The edge of a β-sheet poses a double chemical problem: its backbone amides and carbonyls need hydrogen-bond partners, while the oily and polar side chains around it each need suitable neighbours. Here the edge belongs to a thioesterase from Spirochaetota, and the starting minibinder lays a strand along it, with a helix alongside.

Target sequence: MKKIKTEIRVRFGECDYYQHVNNTVYMTYINIGLSDYLRSIWKDLKNLPYQIHIVHVGIDFKASATFDDTLIVETWVSKVGESSIHFQHTISNKETGVMIVEAKKICVLLDTKTGIKISVPEELRKEAA

Starting binder: MLSFLEDFLRMFAPEIERYFEQLEPGESVEVLADNGIRLIIRVDDKGKKSVEITNLDDDLEDD

A model of the two together, with the target as the first chain:
């Protein structure tokens, strides 16, 4: 099972008054991880014949990160259906190993020109372990 | 292509934060947006926060 790691340093502007990362900022970190995963498969993300359409997101917030923490986002494919791709994500503190977030996303692919849902292409089917 | 992911998150982020600030432990809320997006926002009995976001207009049953 291929896991792609994305390293993120928490910046001051991403934190609330109490210096904790705003919960919705973790969604942005997860999307950076997804982009890195897709970049491991496709060299030119701007010119794909597909649109990746999110149909479900689930996020569990297990702990907090604070300013200047270094985070590891891990991203992998857990399941591929006929038309759906299931991504899983974790965010952990690089130094302590503490789990901060667990998340999943279910996506479908749309043809860029028609907007019609397509079957998952072979290069993505191979990602499921 | 990747902009659709940020648009999705940007659309719902402020609403999610507001509900996390308002909910007491053991509470949840379901919000159905006009565009067919369902949000379920939970704070469990121990204060653990979770969110689910589903696009109800998409077909999820072809697995």
């Amino acid at each position: 099972m291929k896991k792609i790691k994305t390293e993120i340093r928490v910046r001051f502007g991403e934190c609330d008054y109490y210096q904790h990362v705003n919960n919705t900022v973790y969604m942005t970190y997860i999307n950076i991880g997804l982009s890195d995963y897709l970049r491991s498969i496709w060299k030119d993300l701007k010119n794909l014949p597909y649109q990746i359409h999110i149909v479900h997101v689930g996020i569990d917030f297990k702990a907090s990160a604070t300013f200047d923490d270094t985070l590891i986002v891990e991203t992998w494919v857990s399941k591929v259906g006929e038309s759906s791709i299931h991504f899983q994500h974790t965010i952990s503190n690089k130094e302590t190993g503490v789990m901060i977030v667990e998340a999943k996303k279910i996506c479908v692919l749309l043809d860029t020109k028609t907007g019609i849902k397509i079957s998952v292409p072979e290069e993505l089917r191979k990602e499921a372990a | 292509m990747l902009s659709f992911l940020e648009d999705f998150l940007r659309m719902f982020a402020p609403e999610i934060e507001r509900y996390f600030e308002q909910l007491e432990p053991g509470e949840s809320v379901e919000v159905l947006a006009d565009n067919g997006i369902r949000l379920i926002i939970r704070v469990d009995d121990k204060g653990k926060k979770s969110v689910e976001i589903t696009n109800l207009d998409d077909d999820l049953e072809d697995d």

All structures and binding effects here are a model's predictions, presumably sensible but never measured. Each round mutates the reference, the best binder so far, which is replaced only by a variant that outperforms it.

Round 1. Does mutating methionine 1 to phenylalanine and phenylalanine 8 to tyrosine improve binding, or is it a liability?

Result: Neither; it is predicted to be neutral. Met1 only grazes the target, whereas Phe1 rests against target Leu38, Leu45 and Ile52 and forms a backbone hydrogen bond with Ile52. Position 8 stays out of steady contact. The added packing brings no net benefit, and the starting design remains the reference.

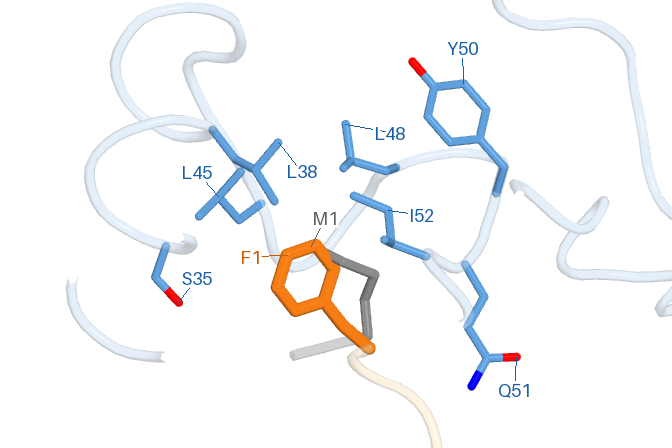
Methionine 1 to phenylalanine near target Leu38, Leu45 and Ile52, with the old side chain gray, the new one orange and target residues blue. Each close-up shows one of several predicted models, with close polar atoms joined by dashes; the discussion ignores those that don't recur across predictions.

Round 2. Does leucine 2 to valine improve complementarity with the target?

Result: No, predicted binding is essentially unchanged. Leu2 brushes target Ser35 and Val2 brushes target Ile52, so this loop position probably has little to lose by shrinking.

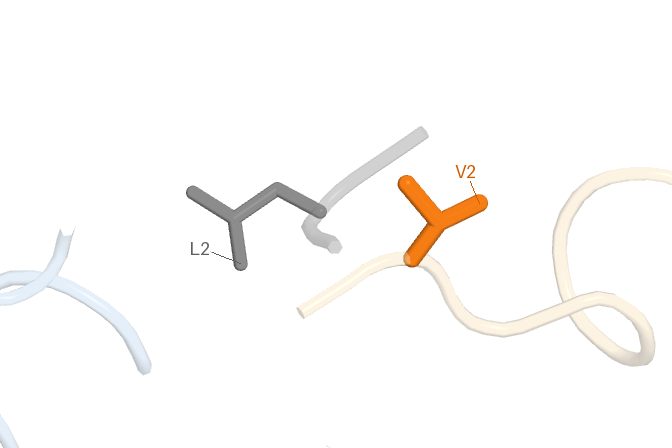
Leucine 2 to valine, superimposed, with no target residue near enough to draw.

Round 3. How does glutamate 52 to lysine look for binding?

Result: Poor; predicted binding deteriorates. Both side chains lie against target His56, so the contact survives while the charge reverses. A carboxylate may be the better neighbour for a histidine, which can donate a hydrogen bond or carry positive charge.

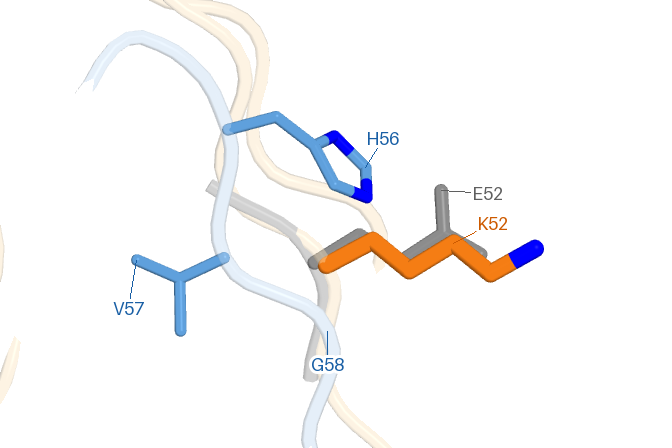
Glutamate 52 to lysine beside target His56, Val57 and Gly58.

Round 4. Should leucine 5 to tyrosine with glutamate 17 to glutamine be avoided?

Result: Not necessarily; the pair is modelled as neutral. Tyr5 keeps leucine's contact with target Ile54 and also reaches Val57, while residue 17 skims target Asn23 either way. There seems to be room for a ring at position 5, though no evident reward.

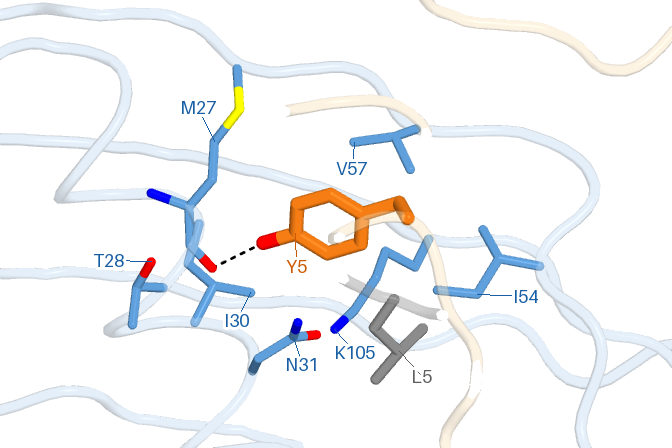
Leucine 5 to tyrosine, superimposed, near target Ile54 and Val57.

Round 5. Do leucine 5 to tyrosine, leucine 9 to methionine and valine 51 to proline together help binding, or hinder it?

Result: They are a severe predicted liability, and the binder can no longer be placed reliably on the target. In the reference, Leu5 meets target Ile54, Leu9 meets target Met27, and Val51 pairs its backbone with target Ile59. Proline lacks an amide hydrogen and fits strands poorly, making it the likeliest culprit, especially as Tyr5 is tolerated in round 4. Met9 cannot be excluded.

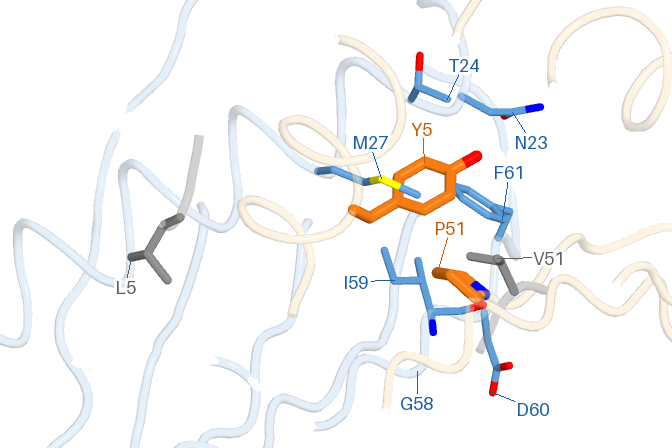
Valine 51 to proline and leucine 5 to tyrosine, laid onto the earlier pose, with target Met27, Ile59 and Phe61.

Round 6. Do alanine 13 to leucine and valine 51 to alanine improve the fit at the interface?

Result: No, computed binding stays about level. Leu13 settles against target Thr24 and Met27, where alanine only grazes Thr24. Ala51 gives up valine's packing on target Ile59 and Phe61 but keeps the backbone bond. The gain and loss may cancel, or strand pairing may matter more than side-chain bulk.

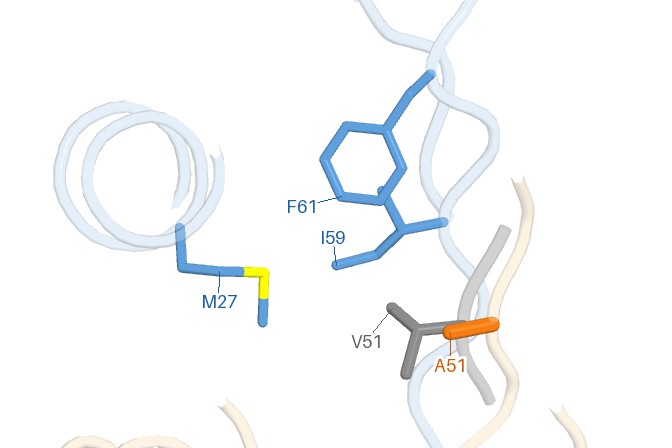
Valine 51 to alanine beside target Met27, Ile59 and Phe61.

Round 7. How does phenylalanine 4 to methionine look for binding?

Result: Promising: predicted binding improves, and this variant becomes the reference. Phe4 leans on target His53, yet Met4 has no lasting target contact. Elsewhere, binder Leu5 gains target His56, and binder Arg10 gains target Thr24 and Met27. The benefit is presumably indirect, with the helix seating differently once the rigid ring is gone.

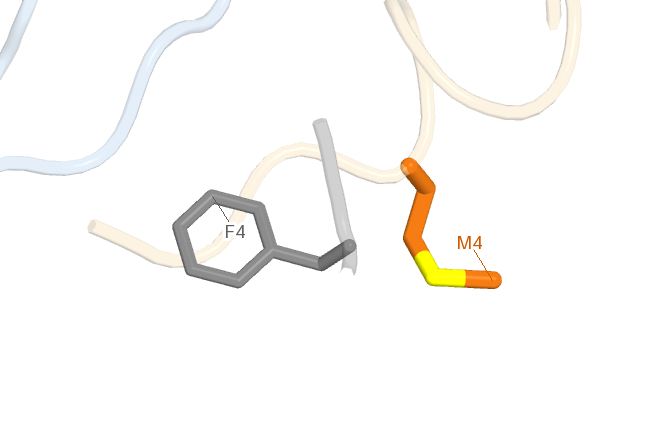
Phenylalanine 4 to methionine, superimposed, with no target residue within drawing range.

Round 8. Should the combination of serine 3 to glutamine, isoleucine 53 to glutamate and leucine 60 to tryptophan be avoided?

Result: Yes, predicted binding drops sharply. Gln3 trades serine's contact with target Ile54 for a backbone bond to target Ile52. Trp60 keeps leucine's contacts with target Val55 and Ile106 and adds His56. Glu53 retains its backbone bonds but loses isoleucine's packing on target Val57. A charge beside that nonpolar residue is plausibly costly, though the blame cannot be assigned to one mutation.

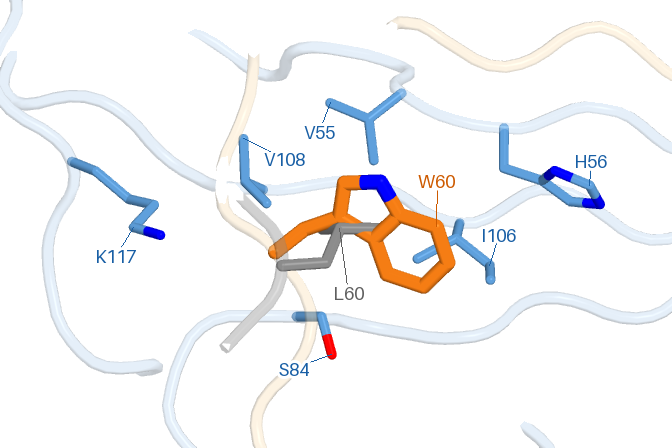
Leucine 60 to tryptophan among target Val55, His56 and Ile106.

Round 9. Are leucine 2 to isoleucine and serine 50 to valine an asset for binding, or a liability?

Result: A large liability, by prediction. Residue 2 remains peripheral, but Val50 loses serine's close contact with target Asp60, and binder Val51 shifts from target Ile59 to Phe61. A hydroxyl probably suits the aspartate better than a branched hydrocarbon does, although this pair does not isolate position 50.

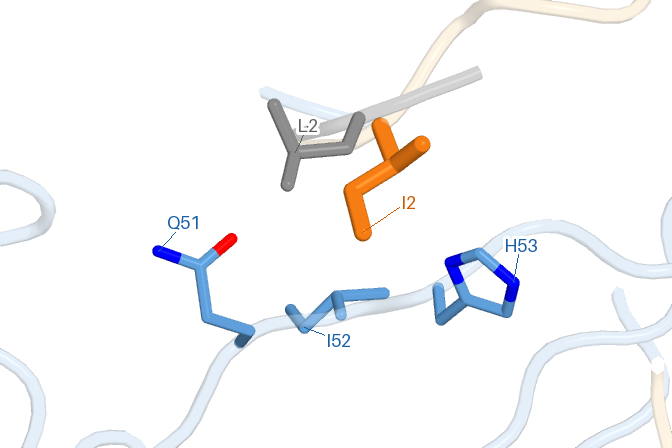
Leucine 2 to isoleucine near target Gln51, Ile52 and His53.

Round 10. Does asparagine 55 to aspartate make the interface more complementary?

Result: No, binding is expected to stay much the same. Both residues bond to target Val55 backbone to backbone, which probably explains why the added charge matters little.

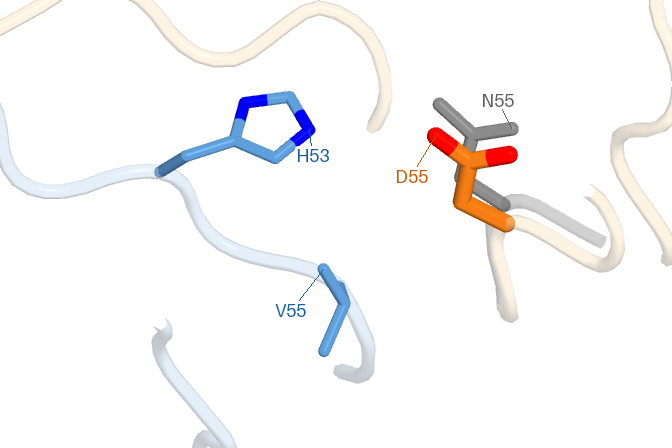
Asparagine 55 to aspartate next to target His53 and Val55.

Round 11. What is the outlook for binding with aspartate 62 to glutamate?

Result: Poor; modelled binding weakens. Asp62 lightly touches target Glu82 and Ser83, and Glu62 only Ser83, while distant binder Arg10 loses target Thr24. These small shifts do not clearly explain the penalty.

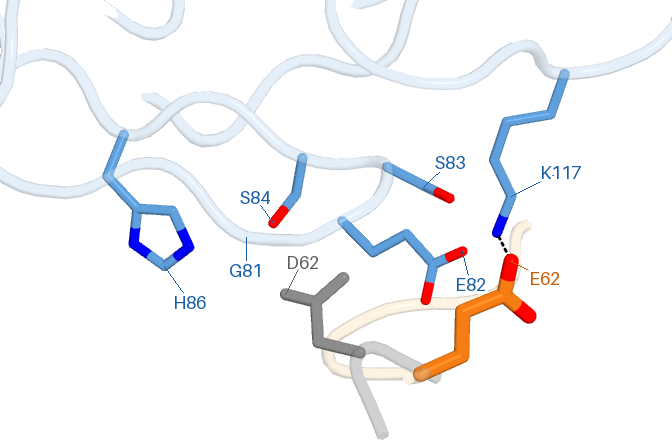
Aspartate 62 to glutamate by target Glu82, Ser83 and Ser84.

Round 12. Should leucine 5 to phenylalanine with glutamate 6 to aspartate be avoided?

Result: Not necessarily; the predicted effect is neutral. Residue 5 moves from target Val55 and His56 to Ile54 and Val57. The shorter Asp6 keeps the hydrogen bond to target Asn31 but loses Met27 and the salt bridge to Lys105. Farther along the helix, new contacts with target Asn23 and Thr24 may compensate.

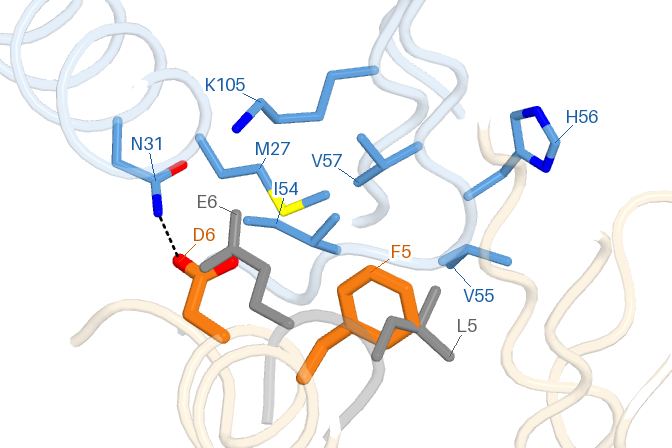
Leucine 5 to phenylalanine and glutamate 6 to aspartate, with target Asn31, Ile54, Val57 and Lys105.

Round 13. Does combining alanine 13 to valine with glutamate 17 to arginine strengthen binding, or work against it?

Result: It is a predicted liability. Val13 sits more firmly on target Thr24, but Arg17 forfeits glutamate's hydrogen bond to target Asn23 and only skims Asn22 and Thr24. That lost bond may be responsible, as may valine's poor fit in helices.

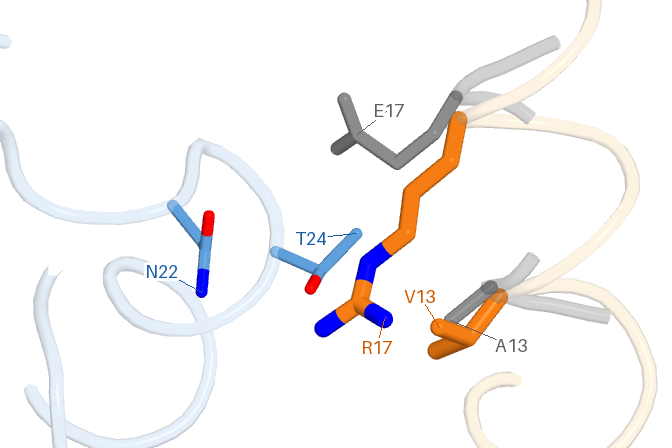
Glutamate 17 to arginine and alanine 13 to valine, superimposed, near target Asn22 and Thr24.

Round 14. Do leucine 2 to valine, glutamate 6 to leucine and leucine 9 to tyrosine improve complementarity?

Result: No, computed binding barely moves. Val2 stays marginal, and Leu6 abandons glutamate's contacts with target Met27, Asn31 and Lys105. Tyr9 extends beyond leucine's partner, target Met27, to Asn23, Thr24, Ile59 and Phe61. Broader aromatic packing may offset the lost polar bonds.

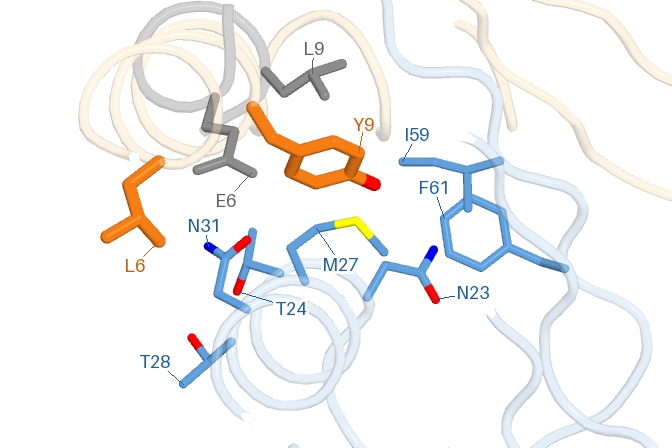
Leucine 9 to tyrosine and glutamate 6 to leucine, with target Thr24, Met27, Asn31 and Phe61.

Round 15. How do arginine 10 to phenylalanine and glutamate 61 to histidine look for binding?

Result: Unremarkable, with predicted binding unchanged. Phe10 loses arginine's hold on target Thr24 and Met27 and just brushes Thr28. His61 meets target Val55 and hydrogen-bonds through its backbone to target Lys117, whereas glutamate only grazes Ser83. The changes may balance out.

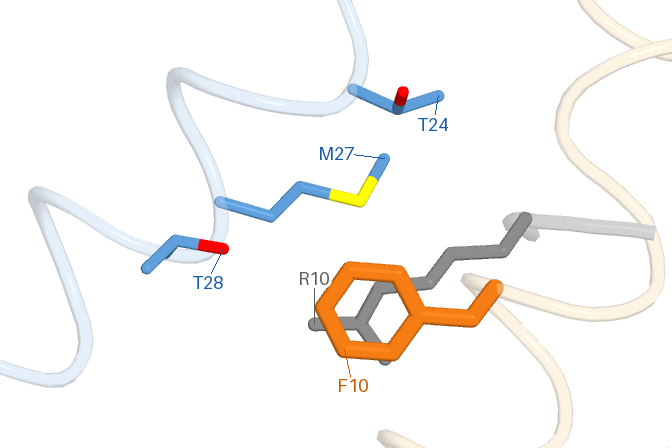
Arginine 10 to phenylalanine near target Thr24, Met27 and Thr28.

Round 16. Should glutamate 52 to tyrosine be avoided?

Result: Yes, modelled binding drops. Tyr52 still lies on target His56 and also covers Gly58, while binder Val51 slips from target Ile59 to Phe61. Since lysine also does worse here, the likely common cause is the missing carboxylate.

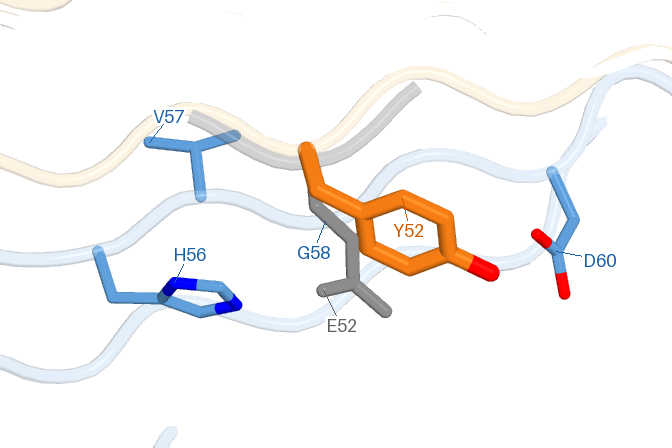
Glutamate 52 to tyrosine over target His56 and Gly58.

Round 17. Do leucine 5 to valine and phenylalanine 20 to leucine improve binding, or are they a liability?

Result: They improve predicted binding, and both join Met4 in the new reference. Val5 touches target Ile54 and Val55 instead of Val55 and His56. Leu20 keeps target Phe61 and adds Asn23. Binder Ser3 also gains contact with target His53 and a hydrogen bond to the Ile54 backbone. Smaller side chains may let the helix settle better, but neither mutation can claim sole credit.

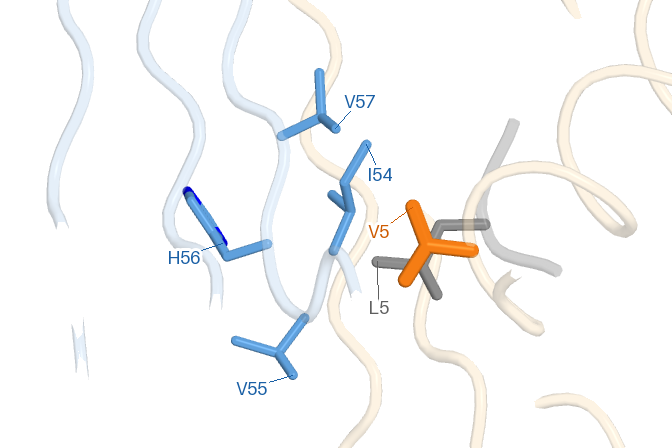
Leucine 5 to valine against target Ile54, Val55 and His56.

Round 18. Do methionine 1 to serine, leucine 9 to phenylalanine and valine 51 to leucine improve complementarity at the interface?

Result: Yes, predicted binding improves, and all three are kept. Ser1 releases target Leu34 and Ile52. Phe9 adds target Thr24 to the Met27 contact. Leu51 preserves the backbone bond to target Ile59 and packs against Ile59 and Phe61, where valine meets Met27 and Phe61. The larger residues plausibly fill this nonpolar patch better, though their separate contributions are unknown.

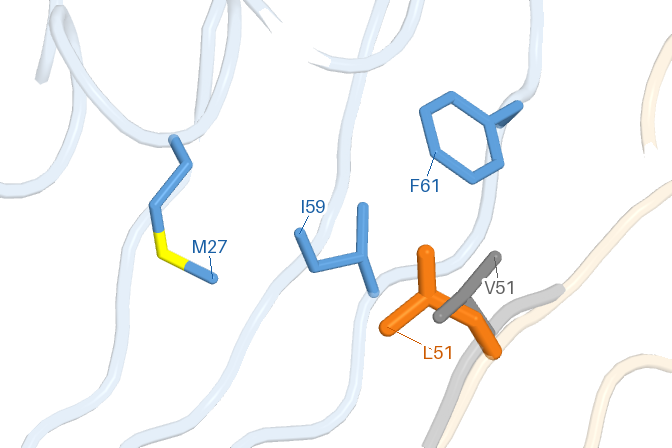
Valine 51 to leucine beside target Met27, Ile59 and Phe61.

This last variant is the best overall, carrying Ser1, Met4, Val5, Phe9, Leu20 and Leu51. It is predicted to bind far better than the starting design, with a confidently modelled interface.

Final binder: SLSMVEDFFRMFAPEIERYLEQLEPGESVEVLADNGIRLIIRVDDKGKKSLEITNLDDDLEDD

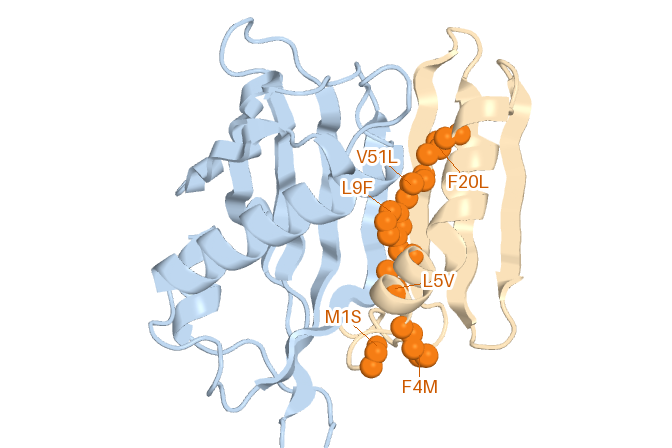
The final complex, with the target pale blue, the binder pale orange and side chains that differ from the start as orange spheres.

What the predictions favor for this target is, first, an unbroken strand pairing: binder residues 49, 51, 53 and 55 bond to the backbones of target Phe61, Ile59, Val57 and Val55. Nonpolar side chains at 51 and 53 suit the target's Ile59, Phe61 and Val57. Between them the preference is polar, with glutamate at 52 beside target His56 and, less certainly, serine at 50 beside target Asp60.

On the helix, the favored design uses flexible methionine at 4, modest aliphatic residues at 5 and 20, and an aromatic ring at 9 over target Thr24 and Met27. Glu17 bonds to target Asn23, and Glu6 to target Asn31 and Lys105, although Glu6 can be replaced alongside other mutations. In the tail, Leu60 rests on target Val55.

The predictions argue directly against lysine or tyrosine at 52 and glutamate at 62. Proline at 51, glutamate at 53, valine at 50 and arginine at 17 are suspect, though each appears only in combination. Added contact alone is no guarantee of better predicted binding.